Side-chain swaps in an antibody Fv modelled against a Rhodococcus protein

The target was a possible sterol transfer protein from Rhodococcus, or perhaps one domain of it: MTKQLLSEEWIKEYGELWNTTPETTEGTSDLTVTIVYRVAEDTDNRRAQINLENGEVVYAGAVQEDKEPDFTLTAKLDVWRQFADGKLRAQRAIMMKKLKFDGPLMVALSHLSGLEAALGLFGRVTETEWS

The starting Fv, numbered sequentially along each chain, was: VH: QVQLQQSDAELVKPGASVKISCKASGYTFTFSPIHWVKQKPEQGLEWIGYILRLSGITKYNEKFKGKATLTADKSSSTAYMQLNSLTSEDSAVYFCKMNIRKYWGQGTTLTVSS VL: DIVMTQSQKFMSTSLGNRVSVTCKASQNIDSYLAWFQQKPGQSPKTLIYSASKRLSGVPDRFTGSGSGTDFTLTINNVQSEDLAEYFCQQLSTLPFTFGGGTKLEIK

In silico complex, binder last:
């Protein structure tokens, strides 16, 4: 059974994987933030949110409309697949305008290895539907 | 106030199977995996594996593949570890832990005796 | 598997002293190291995560240090309730292996 990228089932497994992955949990261990992922130019308006407390996911689900997230990452579907396949790095994707990054840049740069691990987790969620 | 309550101690015969439970109470975080750990006094602590409670995905220490089977009941906040083909080497205290950093169950003593 | 070595199996000290428990990894684990305390007859209790970050509610006399392969748990002003065994665990690479433990006795 496949899960659409950023669907409720997809983002729940993503959050659980985050919490078993030292590169994400320890690489963001001093962050208490909200992150929204979005597919750009998407007829299905695919988006999802995770909330971190000290590097651990405590919420993974639909975007919470009552407050603005700390970070929003927006990319086309094929770009998300490139992150999942390990074929694209965040800094390069931002420079090439393939990844739109909204949020405090200094915080992202100080946790770059953790955020790169977060993008790599897109490839570890099982049975992802990329269409 | 988080508490992981494990099932009671077990005395079983060699060759049998046992299923140890780990139930969370007072805890609302649904995204924390359940890890299992074996402790023998002379052999220390060994990590057995984890289960992602919502997805049912498991990972095992290679040493315990075929020995342990990890499952979870999404509706009851309970994780389980089944141990098969028991021998005296399986006699130990078994712990569950939630959130790799914080919460340990009280332990379940397994005694395998002929 | 990454081998975690605690070279001192037993340590003895007096109330108020400072002790250091060491833990060495067989390969680089960055800062992906936790310290646990286990009192006789009890479950382990997490003290330190990420090598140096104290869990909420843990007294500040417990400090963790190190990165890479060499790690230290330091207990300042040792109290009678610190009588326990102390374990490290690496959280870098599956399987998440533990050190052999260091038993602290208080004279």
């Amino acid at each position: 059974m496949t899960k659409q990228l950023l669907s409720e089932e997809w983002i729940k497994e993503y959050g659980e994987l985050w919490n078993t992955t030292p590169e994400t949990t320890e690489g963001t261990s001093d962050l208490t933030v909200t992150i929204v992922y979005r597919v750009a130019e998407d007829t299905d308006n695919r988006r999802a949110q995770i909330n971190l407390e000290n590097g651990e996911v405590v919420y993974a689900g639909a975007v919470q409309e009552d407050k603005e997230p700390d970070f929003t990452l927006t990319a086309k579907l094929d770009v998300w697949r490139q992150f999942a396949d390990g074929k694209l790095r965040a800094q390069r994707a931002i420079m090439m305008k393939k990844l739109k990054f909204d949020g405090p840049l200094m915080v992202a740069l100080s946790h770059l290895s953790g955020l790169e691990a977060a993008l790599g987790l897109f490839g570890r969620v099982t049975e992802t539907e990329w269409s | 106030q988080v508490q992981l309550q494990q099932s009671d101690a077990e005395l079983v015969k060699p060759g049998a199977s046992v299923k140890i439970s780990c139930k969370a109470s007072g805890y609302t975080f649904t995204f924390s995996p359940i890890h299992w750990v074996k402790q023998k006094p002379e052999q220390g602590l060994e990590w057995i594996g984890y289960i992602l409670r919502l997805s049912g995905i498991t990972k095992y220490n290679e040493k315990f593949k075929g020995k342990a089977t990890l499952t979870a009941d999404k509706s009851s906040s309970t994780a389980y570890m089944q141990l098969n083909s028991l021998t005296s080497e399986d006699s130990a205290v078994y712990f569950c832990k939630m959130n790799i950093r914080k919460y340990w169950g009280q332990g379940t003593t397994l005694t395998v005796s002929s | 598997d990454i081998v975690m070595t605690q070279s001192q199996k037993f340590m003895s000290t007096s109330l108020g002293n400072r002790v250091s428990v060491t833990c060495k990894a067989s390969q680089n684990i960055d800062s992906y190291l936790a310290w646990f305390q286990q009192k006789p007859g009890q479950s382990p209790k997490t003290l330190i995560y990420s090598a140096s970050k104290r869990l909420s509610g843990v007294p500040d006399r417990f400090t963790g240090s190190g990165s890479g392969t060499d790690f230290t748990l330091t207990i300042n002003n040792v109290q009678s309730e610190d009588l326990a065994e102390y374990f490290c665990q690496q959280l870098s690479t599956l399987p998440f292996t533990f050190g052999g433990g260091t038993k602290l006795e208080i004279k």

All structures and effects on binding described here came from computation rather than measurement.

The first trial made the swap VL L55->H in CDR-L2, where the leucine had no steady contact with the target. It was predicted to boost binding, and this design became the incumbent. The histidine made no steady contact either, while VH R101 lost its salt bridge to target E26 and its packing against E56. The contacts did not explain the gain.

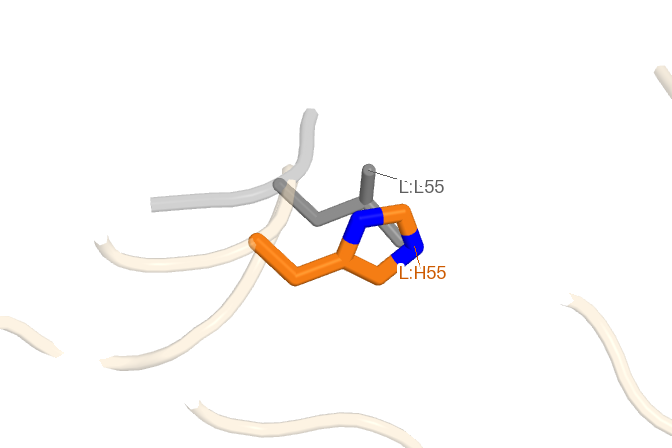
VL L55->H, with no target residue near enough to draw; close-ups show old side chains in gray, new ones in orange and target residues in blue. Throughout, dashed lines are the polar contacts of just the one model drawn; the discussion ignores those that don't recur across predictions.

The second trial combined VH S55->L with VL Y32->A. The serine had hydrogen-bonded to target E16 through both backbone and side chain, and the tyrosine had rested on target P22, E23 and E26. The pair was predicted to diminish binding sharply. No reliable binding arrangement emerged. Losing either the serine hydroxyl or the aromatic ring could have been responsible.

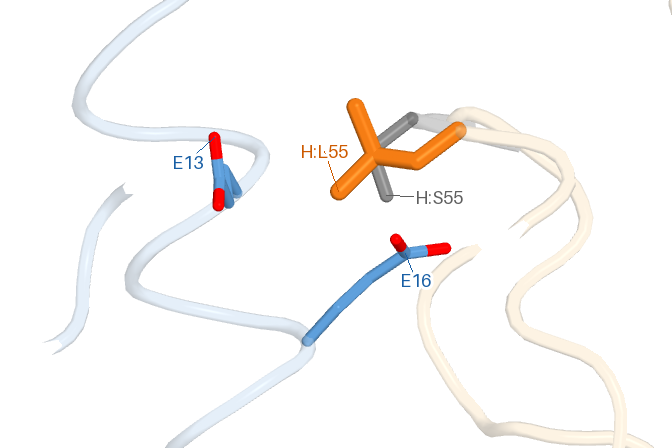
VH S55->L beside target E13 and E16.

Next came VH Y50->S and VL K53->R, replacing a tyrosine that lay against target T20 and a lysine hydrogen-bonded to target S29. Together they were predicted to be very harmful. The Fv could not be placed with confidence. Serine may have been too small to cover T20, or arginine may have fitted poorly near S29.

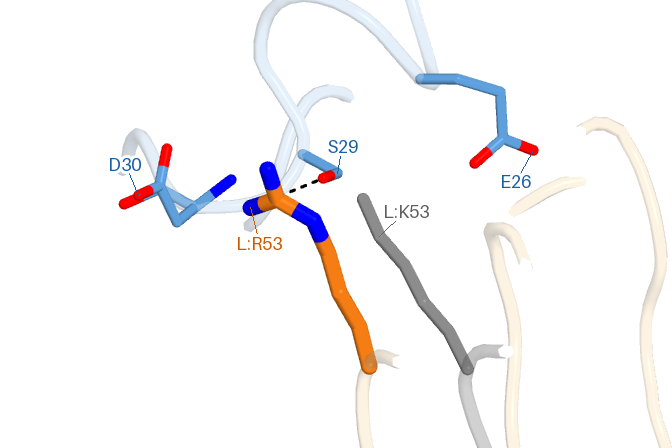
VL K53->R with target E26, S29 and D30.

VL Y32->N, made alone, replaced the CDR-L1 ring that covered target P22, E23 and E26. It was predicted to diminish binding greatly. Asparagine reached only P22, suggesting that a broad side chain was needed to span this helical surface.

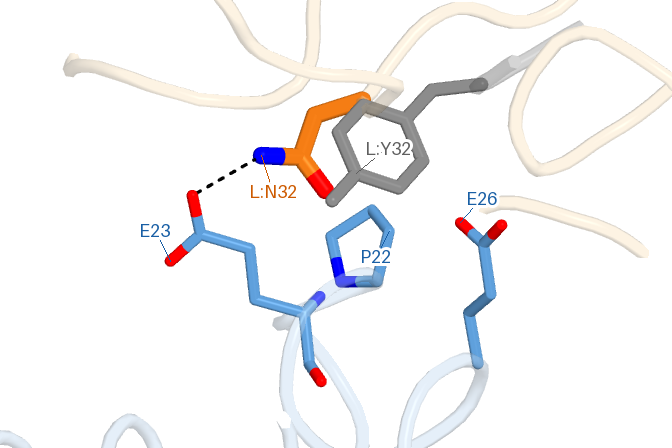
VL Y32->N facing target P22, E23 and E26.

VH S55->Y put a tyrosine in place of the CDR-H2 serine bonded to target E16. The swap was predicted to be strongly harmful, and it left the position of the Fv uncertain. Tyrosine also has a hydroxyl, but holds it far from the backbone, so the site probably required a short donor.

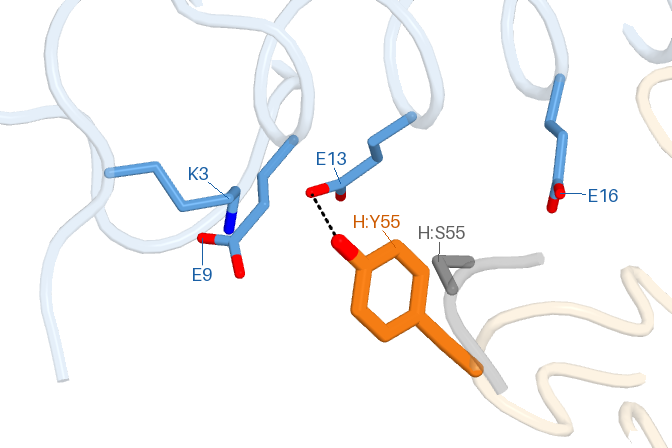
VH S55->Y among target K3, E9, E13 and E16.

The sixth trial paired VH T28->N with VL D30->N, each in its chain's first CDR. Neither old residue had touched the target steadily. The pair was predicted to be helpful and joined VL H55 in the incumbent. Neither asparagine formed a lasting contact. Removing a negative charge may have suited the glutamate-rich target surface, but neither swap could be credited alone.

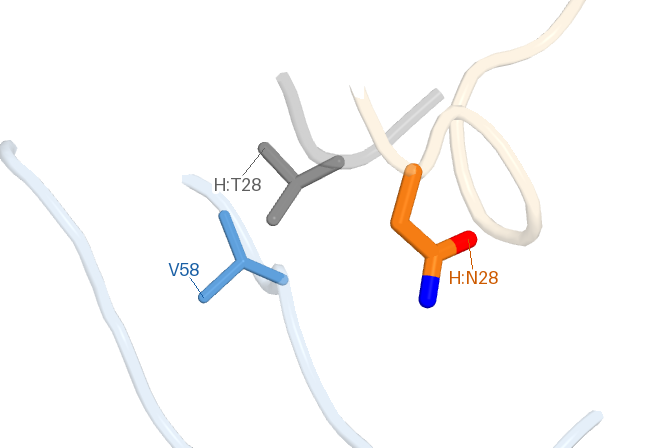
VH T28->N near target V58.

VH S55->K was then tried with VL Y32->I. In the incumbent, the serine bonded to target E16 and the tyrosine leaned on target P22 and E26. These swaps were predicted to diminish binding substantially. The lysine packed against target E13 and hydrogen-bonded to T126, but lost the bonds to E16 and approached the like charge of target K3. The isoleucine kept only E26. Both swaps could have contributed, since each gave up contacts that earlier trials suggested were important.

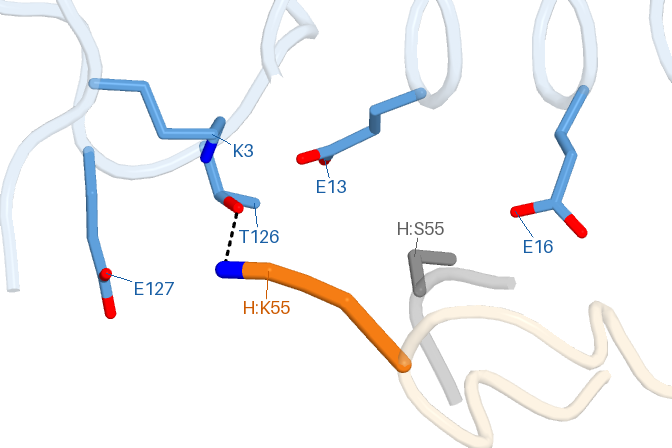
VH S55->K with target K3, E13, E16, T126 and E127.

The eighth trial made VH Y50->L and VL L91->Q, where the tyrosine had packed against target T20 and the leucine had only grazed target P22. The combination was predicted to be harmless but no improvement, so the incumbent stayed. The new residues just brushed T20 and P22, respectively, and VL Y32 gained contact with target E23. Close aromatic packing on T20 thus seemed dispensable, at least in this pairing.

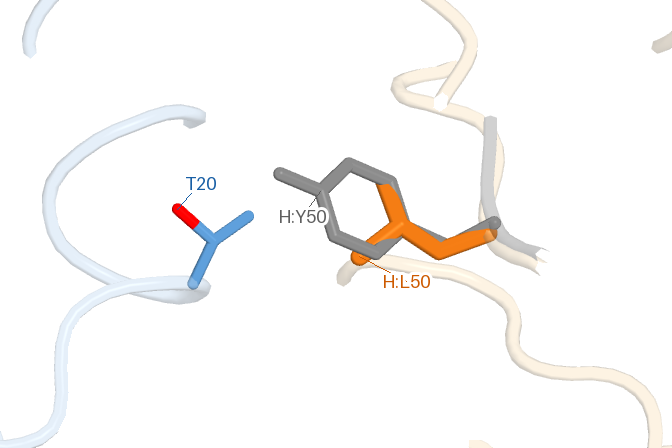
VH Y50->L beside target T20.

VH R53->S replaced a CDR-H2 arginine whose only steady contact was a backbone hydrogen bond to target E16. This was predicted to be very harmful. The backbone bond survived, although VH Y27 lost a hydrogen bond to target E53. The arginine may have supported the neighbouring loop or offered longer-range attraction to the acidic surface.

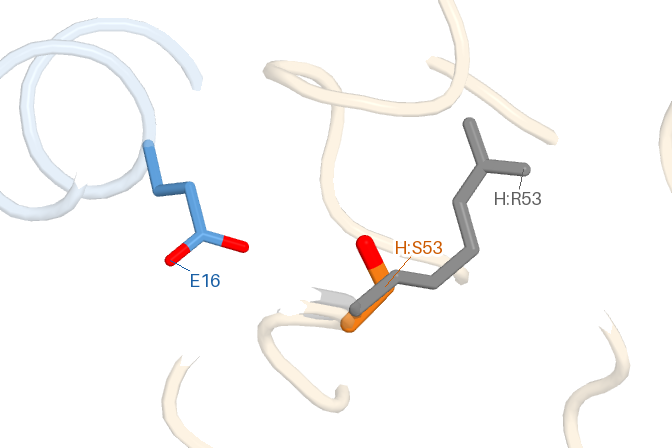
VH R53->S beside target E16.

VH F31->W enlarged a CDR-H1 ring that sat between target K12 and G15 on a helix and V57, V58, Y59 and A60 on a strand, with a backbone hydrogen bond to N19. The swap was predicted to diminish binding markedly. Tryptophan kept most of these contacts, traded G15 for E16 and hydrogen-bonded to the V58 backbone. VH H35 gained a bond to target T20, but VH L52 lost its packing there and VH Y27 lost its bond to target E53. The larger ring probably shifted the surrounding fit, at a cost the new bonds could not repay.

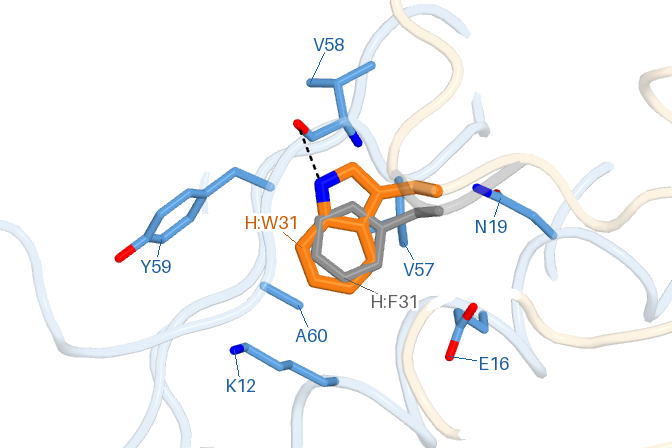
VH F31->W amid target K12, E16, N19 and V57 to A60.

VL F96->Q changed a CDR-L3 residue with no steady target contact. It was predicted to boost binding greatly and was carried into the incumbent. The glutamine also stayed clear of the target, while VL Y32 added packing against target E23. That contact had also appeared in the eighth trial without benefit, so it hardly explained the gain. An indirect effect on the loops or on VH–VL pairing was possible.

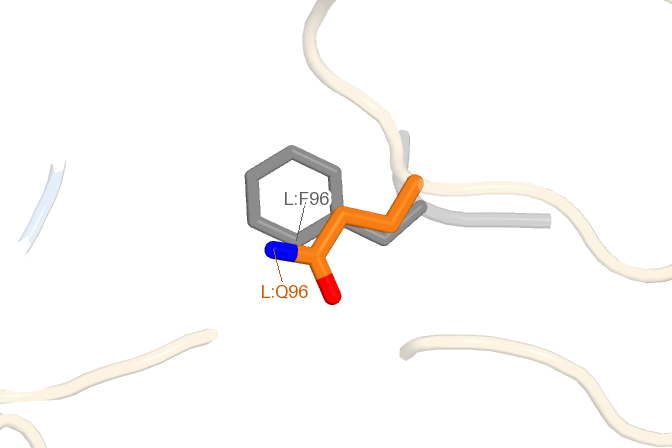
VL F96->Q, with no target residue within drawing range.

The twelfth trial joined VH L52->I to VL S92->A. The leucine had lain across target E16 and T20, while the serine had only skimmed target P22. The pair was predicted to be strongly harmful. Alanine still skimmed P22, but isoleucine lost T20. Although VH F31 gained packing on target E16, VH R53 and VH L54 lost their backbone bonds to it, and VH L54 its packing too. Isoleucine branches next to the backbone and may have distorted CDR-H2, though it was not tested alone.

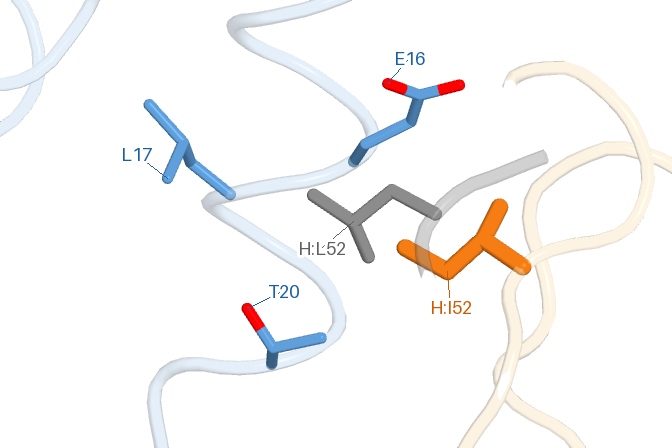
VH L52->I with target E16, L17 and T20.

VH F31->V and VH L52->Y altered both the ring lodged between the target's helix and strand and the leucine on target E16 and T20. They were predicted to diminish binding severely, and no dependable complex was obtained. Valine may have underfilled the first site, or tyrosine crowded the second.

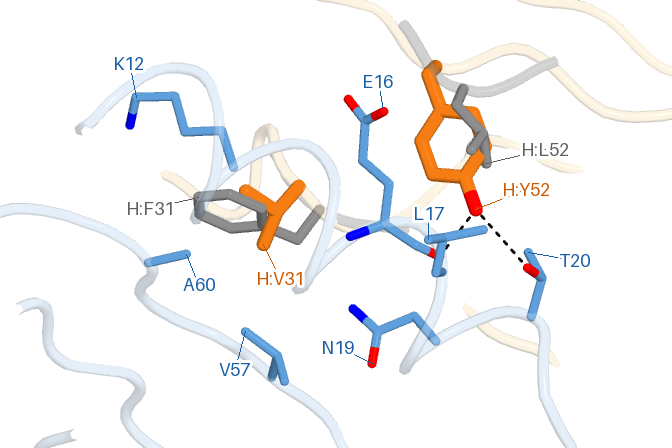
VH F31->V and VH L52->Y with target K12, E16, L17, N19, T20, V57 and A60.

VH L54->D replaced a leucine that packed against target K12 and E16 and bonded to E16 through its backbone. The swap was predicted to be very harmful. Aspartate kept the backbone bond but lost the packing and brought a negative charge close to E16. VH S55 also lost contact with target E13, while VL K53 gained a salt bridge to target D30. Repulsion and lost nonpolar contact were the likely costs.

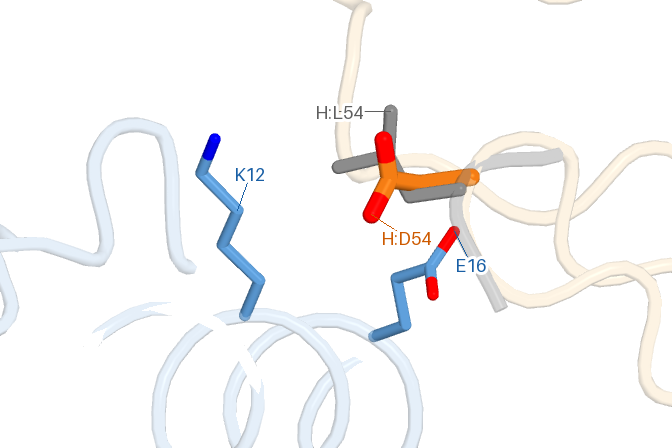
VH L54->D beside target K12 and E16.

VH R101->Q changed a CDR-H3 arginine that by now made only glancing contact with target T25, S29, N54 and E56. It was predicted to leave binding essentially unchanged and was not kept. The glutamine and VH Y27 both gained hydrogen bonds to target E56. A positive charge apparently mattered little here, or the new bonds offset its loss.

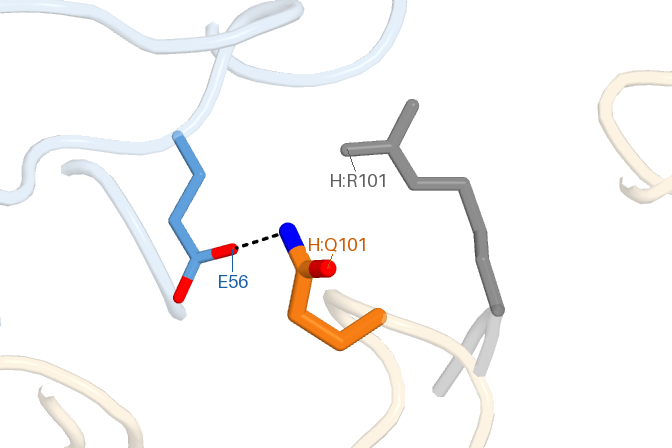
VH R101->Q near target E56, with the old binder laid onto the new pose.

VH P33->A was combined with VH L54->Y. The proline had pressed against target N19 and T20, and the leucine against target K12 and E16. The pair was predicted to diminish binding greatly. Tyrosine preserved the leucine's contacts, backbone bond included, but alanine scarcely reached T20. VH L52 lost target T20 and VH S55 lost E13, while VH R101 gained a backbone bond to target E56. Lost proline packing and rigidity, or the tyrosine's bulk, may have unsettled the loops.

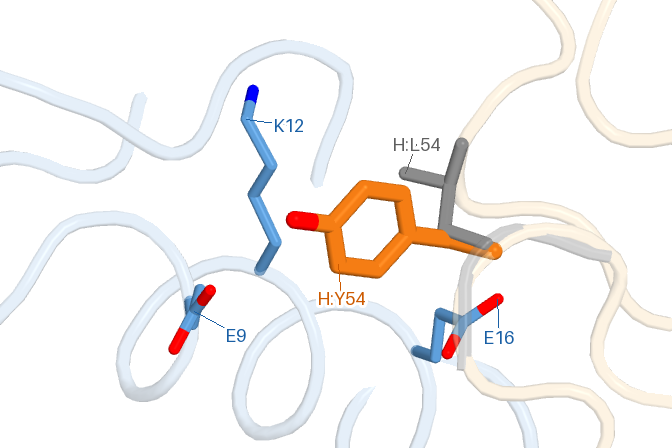
VH L54->Y with target E9, K12 and E16.

The best design overall came from the eleventh trial and carried VH T28->N with VL D30->N, L55->H and F96->Q. It had a confidently modelled interface and was predicted to bind far better than the starting Fv.

Its sequence was: VH: QVQLQQSDAELVKPGASVKISCKASGYNFTFSPIHWVKQKPEQGLEWIGYILRLSGITKYNEKFKGKATLTADKSSSTAYMQLNSLTSEDSAVYFCKMNIRKYWGQGTTLTVSS VL: DIVMTQSQKFMSTSLGNRVSVTCKASQNINSYLAWFQQKPGQSPKTLIYSASKRHSGVPDRFTGSGSGTDFTLTINNVQSEDLAEYFCQQLSTLPQTFGGGTKLEIK

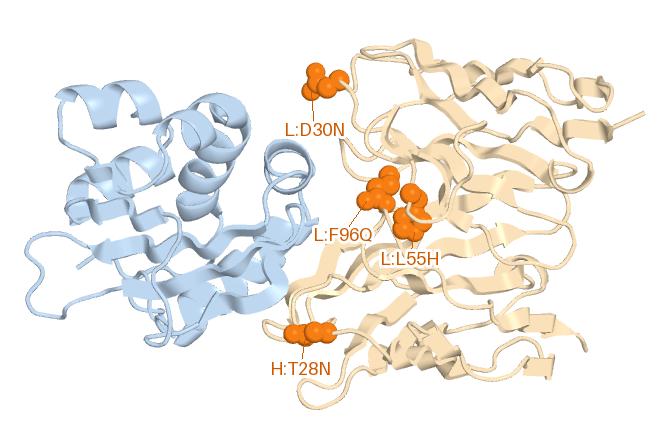
The whole final complex, with the target in pale blue, the Fv in pale orange and the changed side chains as orange spheres.

For this target, the predictions favored phenylalanine at VH 31, fitted between target K12 and G15 and the V57 to A60 strand, and a broad ring at VL 32 across target P22, E23 and E26. Around target E16, they favored a CDR-H2 loop offering backbone hydrogen bonds, with arginine at VH 53, nonpolar leucine at VH 54 and a small hydroxyl at VH 55. VH P33 and VH L52 on target T20 also seemed worth keeping, though they were changed only in paired swaps. VH N99, VL S50 and VL K53 supplied hydrogen bonds to target E56, E26 and S29, respectively, while VH 50, VH 101 and VL 91 showed some tolerance.

The predictions disfavored bulk at VH 55, a larger ring at VH 31, smaller side chains at VL 32 and negative charge beside target E16. Every predicted gain came from leaving the contact residues in place and putting polar side chains at positions with no steady target contact.